# Shaping a nanobody against a plasmid stabilization protein

A tyrosine sits on a strand of this binding site, with acidic residues close by and leucines, a proline and a phenylalanine farther across. The target is a plasmid stabilization protein from Campylobacterales, and the binder is a nanobody.

Target sequence: MRIRRSSRFENELGEIIDYIAKDKKSAAKAFNRNLQSAIEKLIEHPSKGRLSEDGYRELVHKGYTVPYLIDDEVILILGIFNQNEWKQK

Starting nanobody: QVQLQESGGGLVQAGGSLRLSCAASGRTSGILLMGWYRQAPGKERELVATINSDGYTKYADSVRGRFTIARDNAKNTVYLQMNSLNPEDTAVYYCNALVFDYSRGGPVSYWGQGTQVTVSS

Predicted starting complex, target first:
């Protein structure tokens, strides 16, 4: 199994990291390290994320949702979103 | 608030080909994934193929090698080229778009009305 990160995921993660870093850079580094570790664990446990009725899976990490797909030997990370962003304007 | 318009279904002989199209309109900037599902009578809806904005694809095992999904980025349109069709491919084919909706706090699926594909022996 291999992890493939979409360009949407990379852009969205960058925005989240920048947001956290405005408050505390060490927290942003810890968040990214822990998130990447959680994503890499999908290699051994690809079905860990909740299966939606539409066939994609969701990994939840620290209030963020990471939708992904499994195809053959590839895990495709589709994005990353704050679950409460609609409340945080 | 994405609308999906499907076309291209019909009747075809076994061994033949069809090409389905699905055009997305509305708030398309949040589309994570587009694709096709199908439902045969008396069966549950099943995934056929999906494609993300980078062009990475996923296929059901039953169609791998026979079906190809492609995306026209400029038109927000996906196509399903179906080759070597057999009677087991007979179903209603539905277009789907998975869209992140901040007002709902997560991904939401939008569905087309479906297009009938019938493969005669």
């Amino acid at each position: 199994m291999r992890i493939r990160r979409s360009s949407r995921f990379e852009n969205e993660l960058g925005e989240i990291i920048d947001y956290i870093a405005k408050d505390k850079k060490s927290a942003a580094k810890a968040f990214n390290r822990n998130l990447q570790s959680a994503i890499e664990k999908l290699i051994e446990h690809p079905s860990k994320g909740r299966l939606s009725e539409d066939g994609y899976r969701e990994l939840v990490h620290k209030g963020y949702t990471v939708p992904y797909l499994i195809d053959d030997e590839v895990i495709l990370i589709l994005g990353i979103f704050n679950q409460n962003e609609w409340k945080q304007k | 608030q994405v609308q999906l318009q499907e076309s291209g279904g019909g009747l075809v002989q076994a061994g033949g080909s069809l090409r389905l199209s699905c055009a997305a309109s509305g708030r398309t900037s949040g589309i994570l994934l587009m694709g096709w599902y199908r439902q045969a009578p008396g069966k549950e809806r099943e995934l056929v193929a999906t494609i993300n904005s980078d062009g990475y694809t996923k296929y059901a095992d039953s169609v791998r090698g026979r079906f190809t999904i492609a995306r026209d980025n400029a038109k927000n349109t996906v196509y399903l080229q179906m080759n070597s069709l057999n009677p087991e491919d007979t179903a209603v084919y539905y277009c789907n778009a998975l869209v992140f909706d901040y007002s709902r706090g997560g991904p939401v699926s939008y569905w087309g009305q479906g297009t009938q594909v019938t493969v005669s022996s």

All structures and binding effects here are computed, not measured in a laboratory. Numbering runs sequentially along each chain rather than following an antibody scheme. Each candidate is compared with the parent sequence, the best design so far.

## L32I/L33N/Y59H

Problem: Is L32I/L33N/Y59H favourable for binding?

Solution: No, it is predicted to be strongly unfavourable, and no reliable complex emerges. In the parent's CDR1, Leu32 rests against target Arg8 and Phe81, and Leu33 against target Leu69. Reshaping one leucine and making the other polar may spoil this packing. Tyr59 in CDR2 only grazes the target.

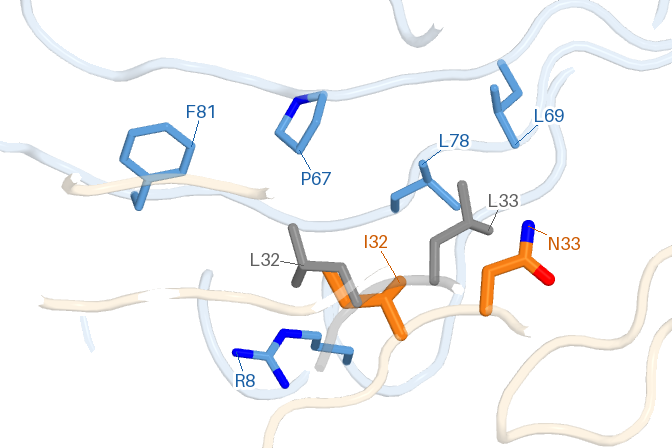
L32I/L33N near target Arg8, Leu69 and Phe81, with old side chains gray, new ones orange and target residues blue. Only one of the repeated predictions is pictured each time, with dashes for its possible hydrogen bonds; the discussion ignores those that don't recur across predictions.

## S29F/K58R/G106T

Problem: Does S29F/K58R/G106T gain or lose affinity?

Solution: It gains predicted affinity and becomes the parent sequence. Thr106 in CDR3 hydrogen-bonds to target Glu58, where glycine made no steady contact. Arg58 in CDR2 keeps lysine's packing against target Leu69 and Asp71 but drops its bond to the target Ile70 backbone. Phe29 in CDR1 preserves a backbone bond to target Arg8. Binder Tyr56 switches its hydrogen bond from target Arg4 to Asp71, which loses its salt bridge with binder Arg64. No single replacement can claim the gain.

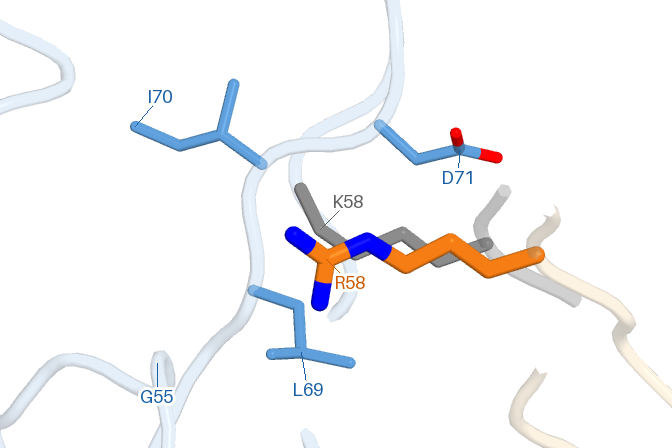
K58R beside target Leu69, Ile70 and Asp71.

## D54E/Y102F

Problem: Is D54E/Y102F enhancing, neutral or detrimental?

Solution: Highly detrimental, the prediction says, and the nanobody docks differently. Asp54 in CDR2 hydrogen-bonds to target Ser7 and its backbone, whereas the longer glutamate pairs with target Arg57. Phe102 in CDR3 meets target Ser6 and Leu76, where tyrosine had no steady partner. Keeping the charge may not suffice when the reach changes.

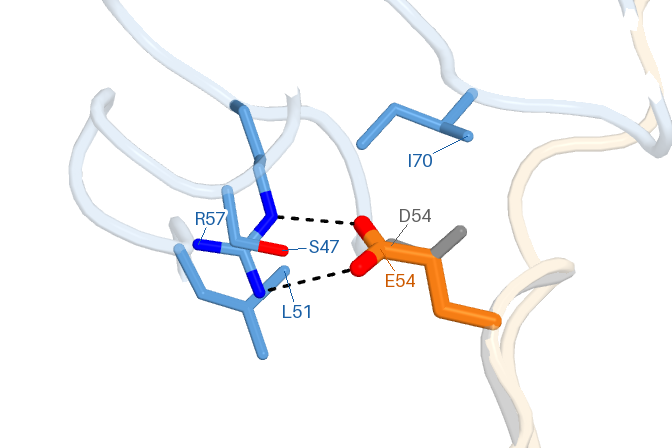
D54E near target Arg57 and Ile70, with the old binder laid onto the new pose.

## L33V/S53Y/D101R

Problem: Does L33V/S53Y/D101R favour binding?

Solution: No, predicted binding falls sharply, without a dependable pose. Valine may be too short to reach target Leu69 as binder Leu33 does, and tyrosine may crowd CDR2 where Ser53 skims target Arg8. The charge reversal at CDR3 position 101 affects no steady contact.

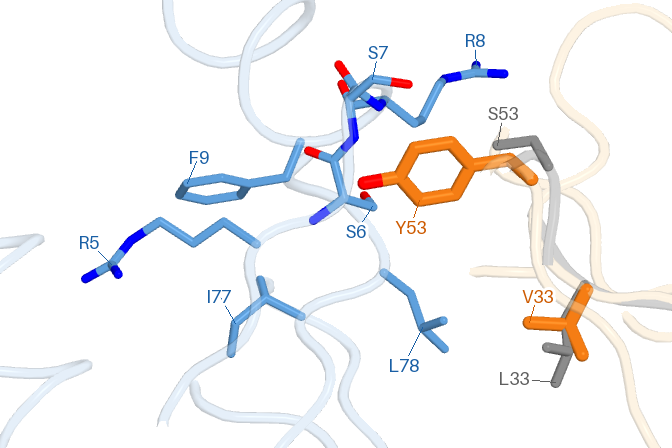
S53Y/L33V laid onto the parent's pose near target Ser6, Arg8 and Leu78.

## S53G/S109Q

Problem: Is affinity gained or lost with S53G/S109Q?

Solution: Gained, by prediction, and both replacements carry forward. Ser109 in CDR3 hydrogen-bonds to target Asp54. The longer glutamine also bonds to target Glu53 and lies against target Tyr56, its amide plausibly suiting this acidic edge. Gly53 makes no steady contact. Target Tyr56 gains binder Leu33 and framework Tyr37 as partners while losing binder Pro107.

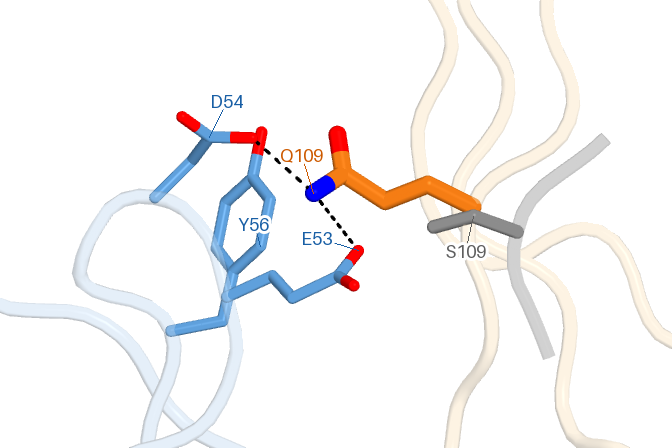
S109Q with target Glu53, Asp54 and Tyr56.

## F29Y/I31N/D54L

Problem: How would you classify F29Y/I31N/D54L?

Solution: As severely detrimental in the model, which cannot place the binder with certainty. Leucine cannot reproduce the side-chain hydrogen bonding of binder Asp54 at target Ser7, a likely cost. The CDR1 replacements alter residues that meet target Arg8 only lightly or through backbone.

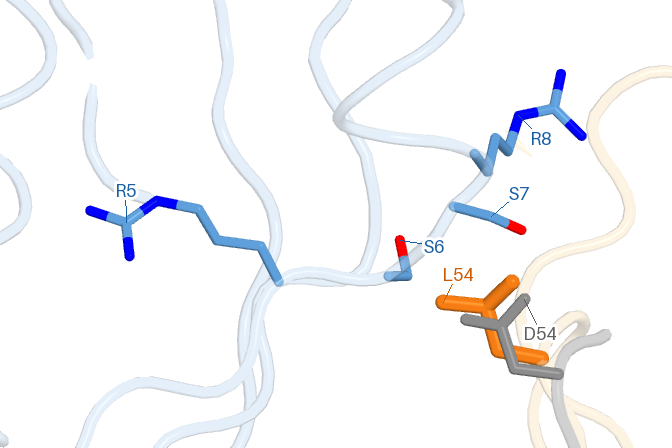
D54L laid onto the parent's pose beside target Ser6, Ser7 and Arg8.

## Y56F/R58K/P107L

Problem: Is Y56F/R58K/P107L a favourable change?

Solution: No, it is computed to be very unfavourable, and the pose shifts. Lacking a hydroxyl, Phe56 in CDR2 loses tyrosine's bond to target Asp71. Lys58 bonds to the target Ile70 backbone, giving up arginine's bond to target Tyr56. Leu107 in CDR3 touches more of the target than proline does, apparently without compensating.

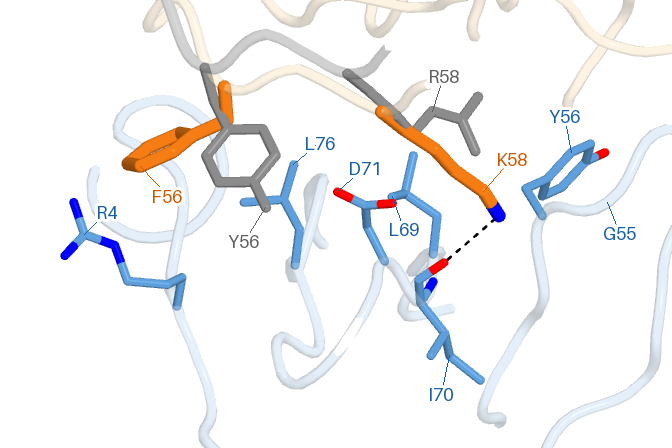
Y56F/R58K among target Arg4, Tyr56, Ile70 and Asp71.

## N96S/T106I

Problem: Does N96S/T106I gain or lose affinity?

Solution: It loses much of its predicted affinity, leaving the pose uncertain. Isoleucine lacks the hydroxyl that lets binder Thr106 bond to target Glu58, which may contribute. Asn96, also in CDR3, merely brushes target Tyr56.

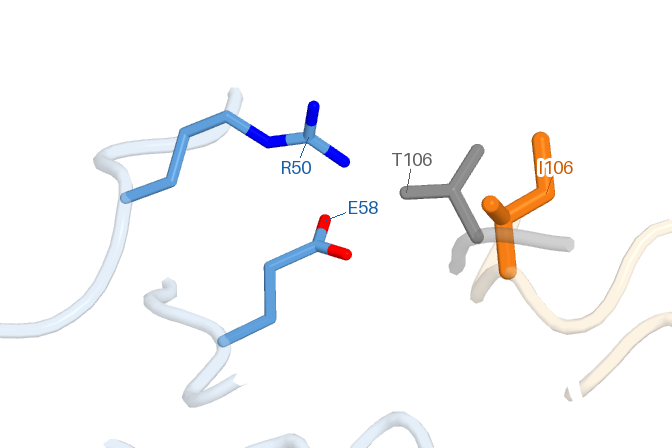
T106I laid onto the parent's pose near target Arg50 and Glu58.

## L32M/L33I

Problem: Is L32M/L33I enhancing, neutral or detrimental?

Solution: Strongly detrimental in the prediction, with a displaced pose. Between them, the binder's two leucines cover target Arg8, Tyr56, Pro67, Leu69, Leu78 and Phe81. Their replacements keep only target Leu78. Both remain hydrophobic, so shape seems to matter here.

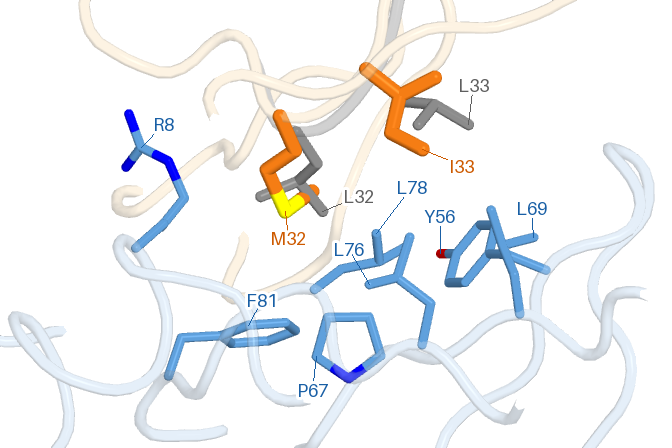
L32M/L33I facing target Pro67, Leu69, Leu78 and Phe81.

## L32I/T50S/N52K

Problem: Does L32I/T50S/N52K favour binding?

Solution: No, expected binding is far weaker and the placement unreliable. Isoleucine branches nearer the backbone and may fit poorly in the space binder Leu32 fills. In CDR2, Thr50 has little contact to lose, while Lys52 would bring a charge near hydrophobic target Leu76.

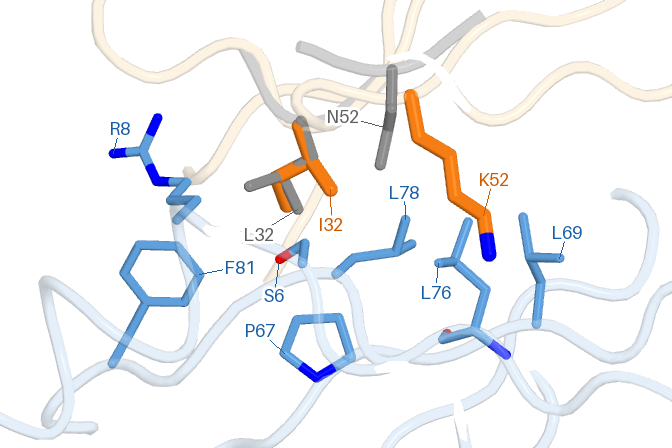
L32I/N52K laid onto the parent's pose near target Leu76, Leu78 and Phe81.

## L32S/G105D

Problem: Is affinity gained or lost with L32S/G105D?

Solution: Lost, by a wide predicted margin, with no trustworthy complex. Small, polar serine probably leaves the hydrophobic patch under binder Leu32 uncovered. Aspartate may also disturb CDR3 where the Gly105 backbone bonds to target Thr65.

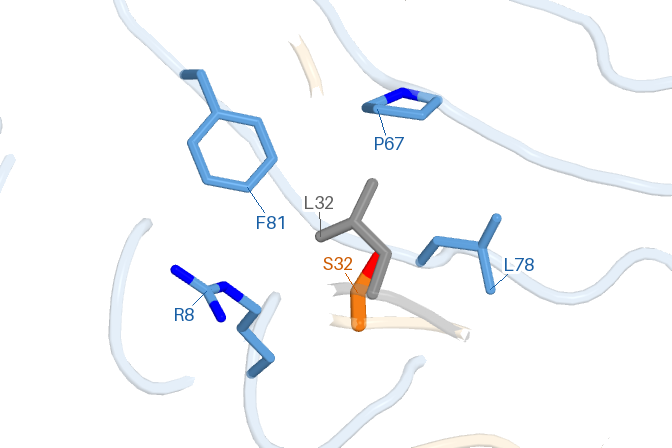
L32S laid onto the parent's pose near target Pro67, Leu78 and Phe81.

## F29S/R58K/Q109N

Problem: How would you classify F29S/R58K/Q109N?

Solution: As very detrimental to modelled binding, and the nanobody shifts. Binder Ser29 retains the backbone bond to target Arg8, but Lys58 again trades target Tyr56 for the Ile70 backbone. Binder Asn109, shorter than glutamine, loses the bonds to target Glu53 and Asp54, suggesting that reach matters.

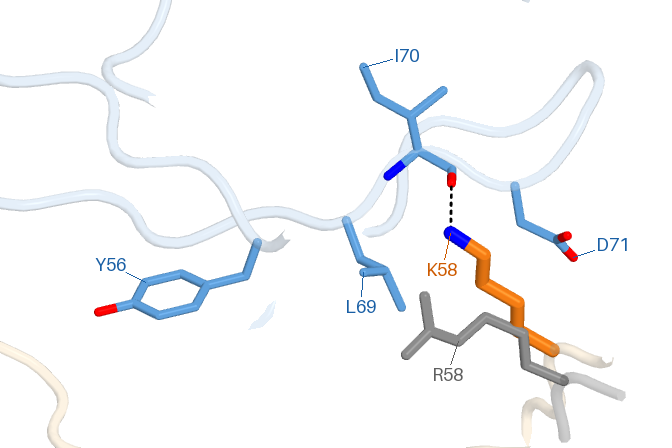
R58K near target Tyr56, Ile70 and Asp71.

## G30R/N52I/D54T

Problem: Is G30R/N52I/D54T a favourable change?

Solution: No, it is predicted to be highly unfavourable, with no settled pose. Threonine may not reproduce the bonds from binder Asp54 to target Ser7, and Arg30 in CDR1 would put a positive charge near target Arg8. Binder Ile52 replaces an asparagine that only skims target Ser6 and Leu76, and its own effect is unclear.

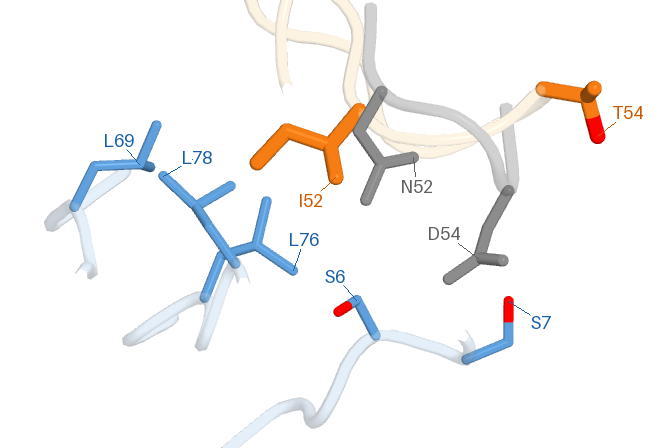
N52I/D54T laid onto the parent's pose near target Ser6, Ser7 and Leu76.

## F29Y/N52Y/F100P

Problem: Does F29Y/N52Y/F100P gain or lose affinity?

Solution: It loses heavily in the prediction, and its docking is doubtful. Proline removes the CDR3 ring that lies against target Thr65 and Phe81, and it constrains the backbone. Binder Tyr52 may be too bulky beside target Leu76, while Tyr29 adds only a hydroxyl.

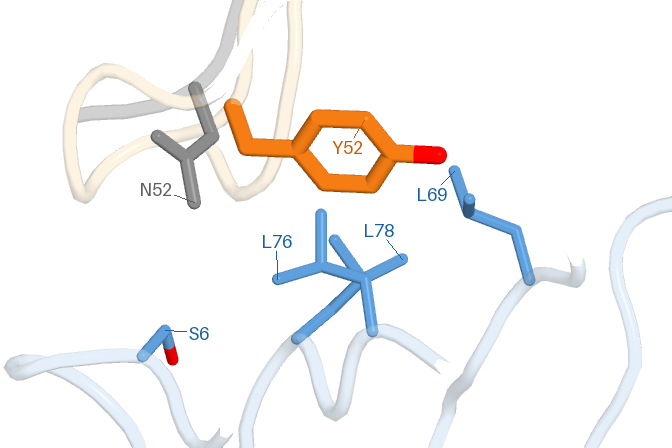
N52Y laid onto the parent's pose near target Ser6 and Leu76.

## G30T/Y102S/Q109Y

Problem: Is G30T/Y102S/Q109Y enhancing, neutral or detrimental?

Solution: Markedly detrimental, as computed. Binder Tyr109 still lies against target Asp54 and Tyr56 but lacks glutamine's hydrogen bonds. Binder Ser102 gives up the tyrosine's packing against target Phe81. Thr30 in CDR1 now contacts target Arg8, while binder Phe29 and Leu32 let go of it.

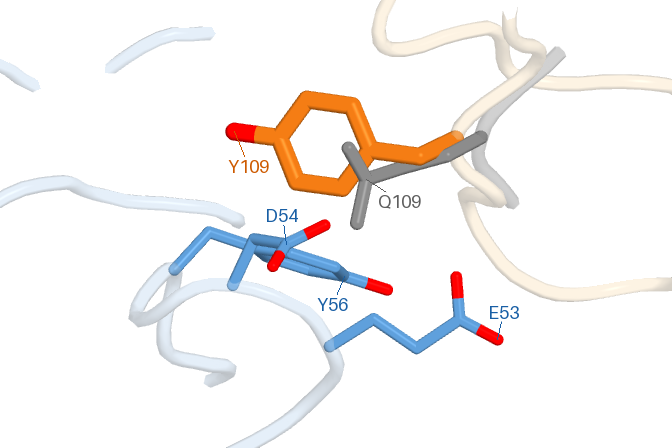
Q109Y beside target Glu53, Asp54 and Tyr56.

## F29L/L32P/S103T

Problem: Does F29L/L32P/S103T favour binding?

Solution: No, predicted binding is much poorer and no credible pose appears. Proline probably cannot fill the place of binder Leu32 and may distort CDR1. Binder Phe29 bonds through backbone and Ser103 in CDR3 has no steady partner, so their contacts explain little.

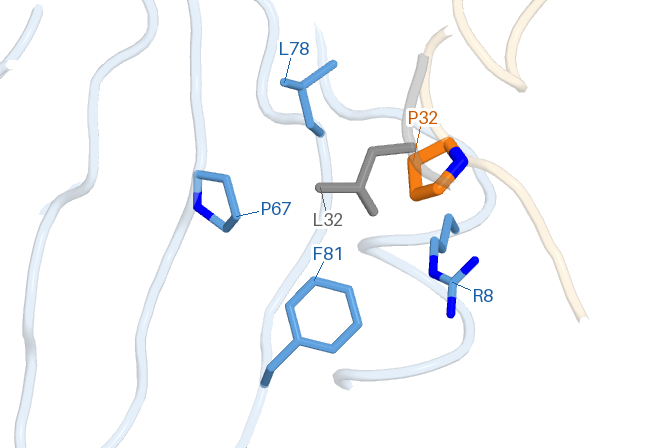
L32P laid onto the parent's pose near target Arg8, Pro67 and Phe81.

## I31M/F100I/T106Y

Problem: Is affinity gained or lost with I31M/F100I/T106Y?

Solution: A large loss is predicted, and the binder's position is unresolved. Binder Ile100 offers target Phe81 no aromatic ring, and the hydroxyl of Tyr106 may overshoot target Glu58. Binder Ile31 has only a glancing contact to lose.

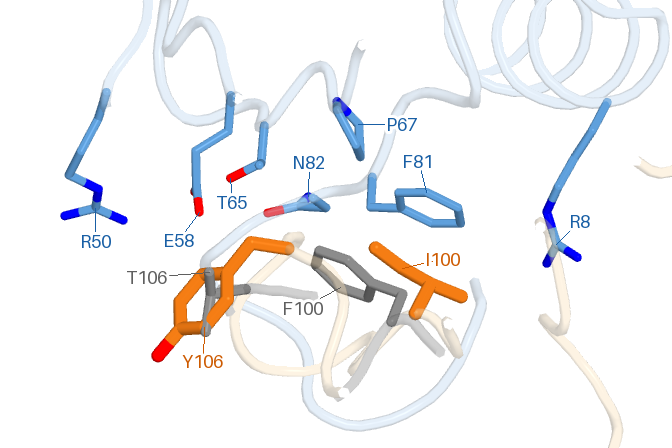
F100I/T106Y laid onto the parent's pose near target Glu58, Thr65 and Phe81.

## N52I/F100Y/P107T

Problem: How would you classify N52I/F100Y/P107T?

Solution: As enhancing in the model, making this candidate the parent sequence. Binder Thr107 keeps proline's contact with target Pro67 and bonds to target Glu58 through both side chain and backbone, where proline has no hydrogen to donate. Binder Ile52 settles against target Leu76, and Tyr100 preserves the ring's packing. Binder Asp54 gains a salt bridge with target Arg4, while Gly105 loses its bond to target Thr65. The earlier loss with N52I thus probably owes more to the accompanying replacements.

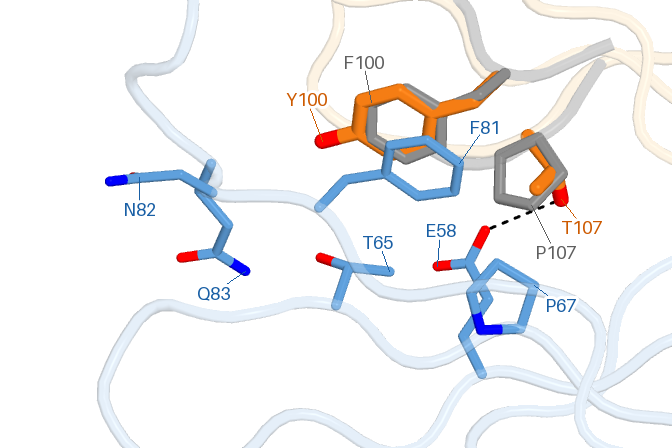
F100Y/P107T with target Glu58, Thr65, Pro67 and Phe81.

## Y100F/T106I/T107P

Problem: Is Y100F/T106I/T107P a favourable change?

Solution: No, it is predicted to be unfavourable. Binder Phe100 packs as tyrosine does, and Pro107 still meets target Pro67. However, neither Ile106 nor Pro107 hydrogen-bonds to target Glu58, the likeliest cause of the decline.

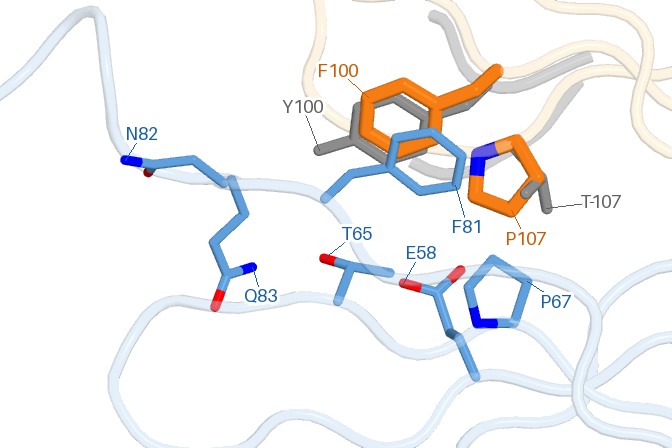
Y100F/T107P near target Glu58, Pro67 and Phe81.

## What this target wants

The best design carries S29F/N52I/S53G/K58R/F100Y/G106T/P107T/S109Q. It is predicted to bind far better than the starting nanobody, through a confidently modelled interface.

Its sequence: QVQLQESGGGLVQAGGSLRLSCAASGRTFGILLMGWYRQAPGKERELVATIIGDGYTRYADSVRGRFTIARDNAKNTVYLQMNSLNPEDTAVYYCNALVYDYSRGTTVQYWGQGTQVTVSS

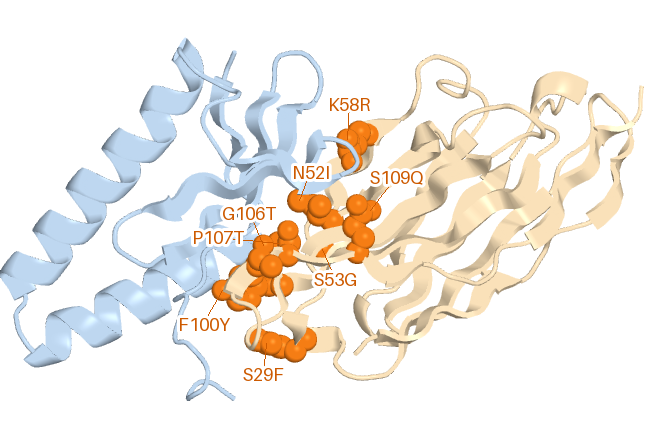
The complete complex, with the target pale blue, the binder pale orange and side chains that differ from the start as orange spheres.

Since replacements come in groups, the role of each position is an inference. On the hydrophobic patch, the predictions favor leucines at binder positions 32 and 33, isoleucine at 52 against target Leu76, and aromatic rings at 100 and 102 against target Phe81.

Around that patch, they favor polar groups with the proper reach. In CDR2, these are Asp54 for target Arg4 and Ser7, Tyr56 for target Asp71, and Arg58 for target Tyr56. In CDR3, they are Thr106 and Thr107 for target Glu58, and Gln109 for target Asp54.

The predictions argue against replacing binder Leu32, Leu33 or Asp54, even with similar residues, and against stripping away the hydrogen-bond donors that face the target's acidic side chains.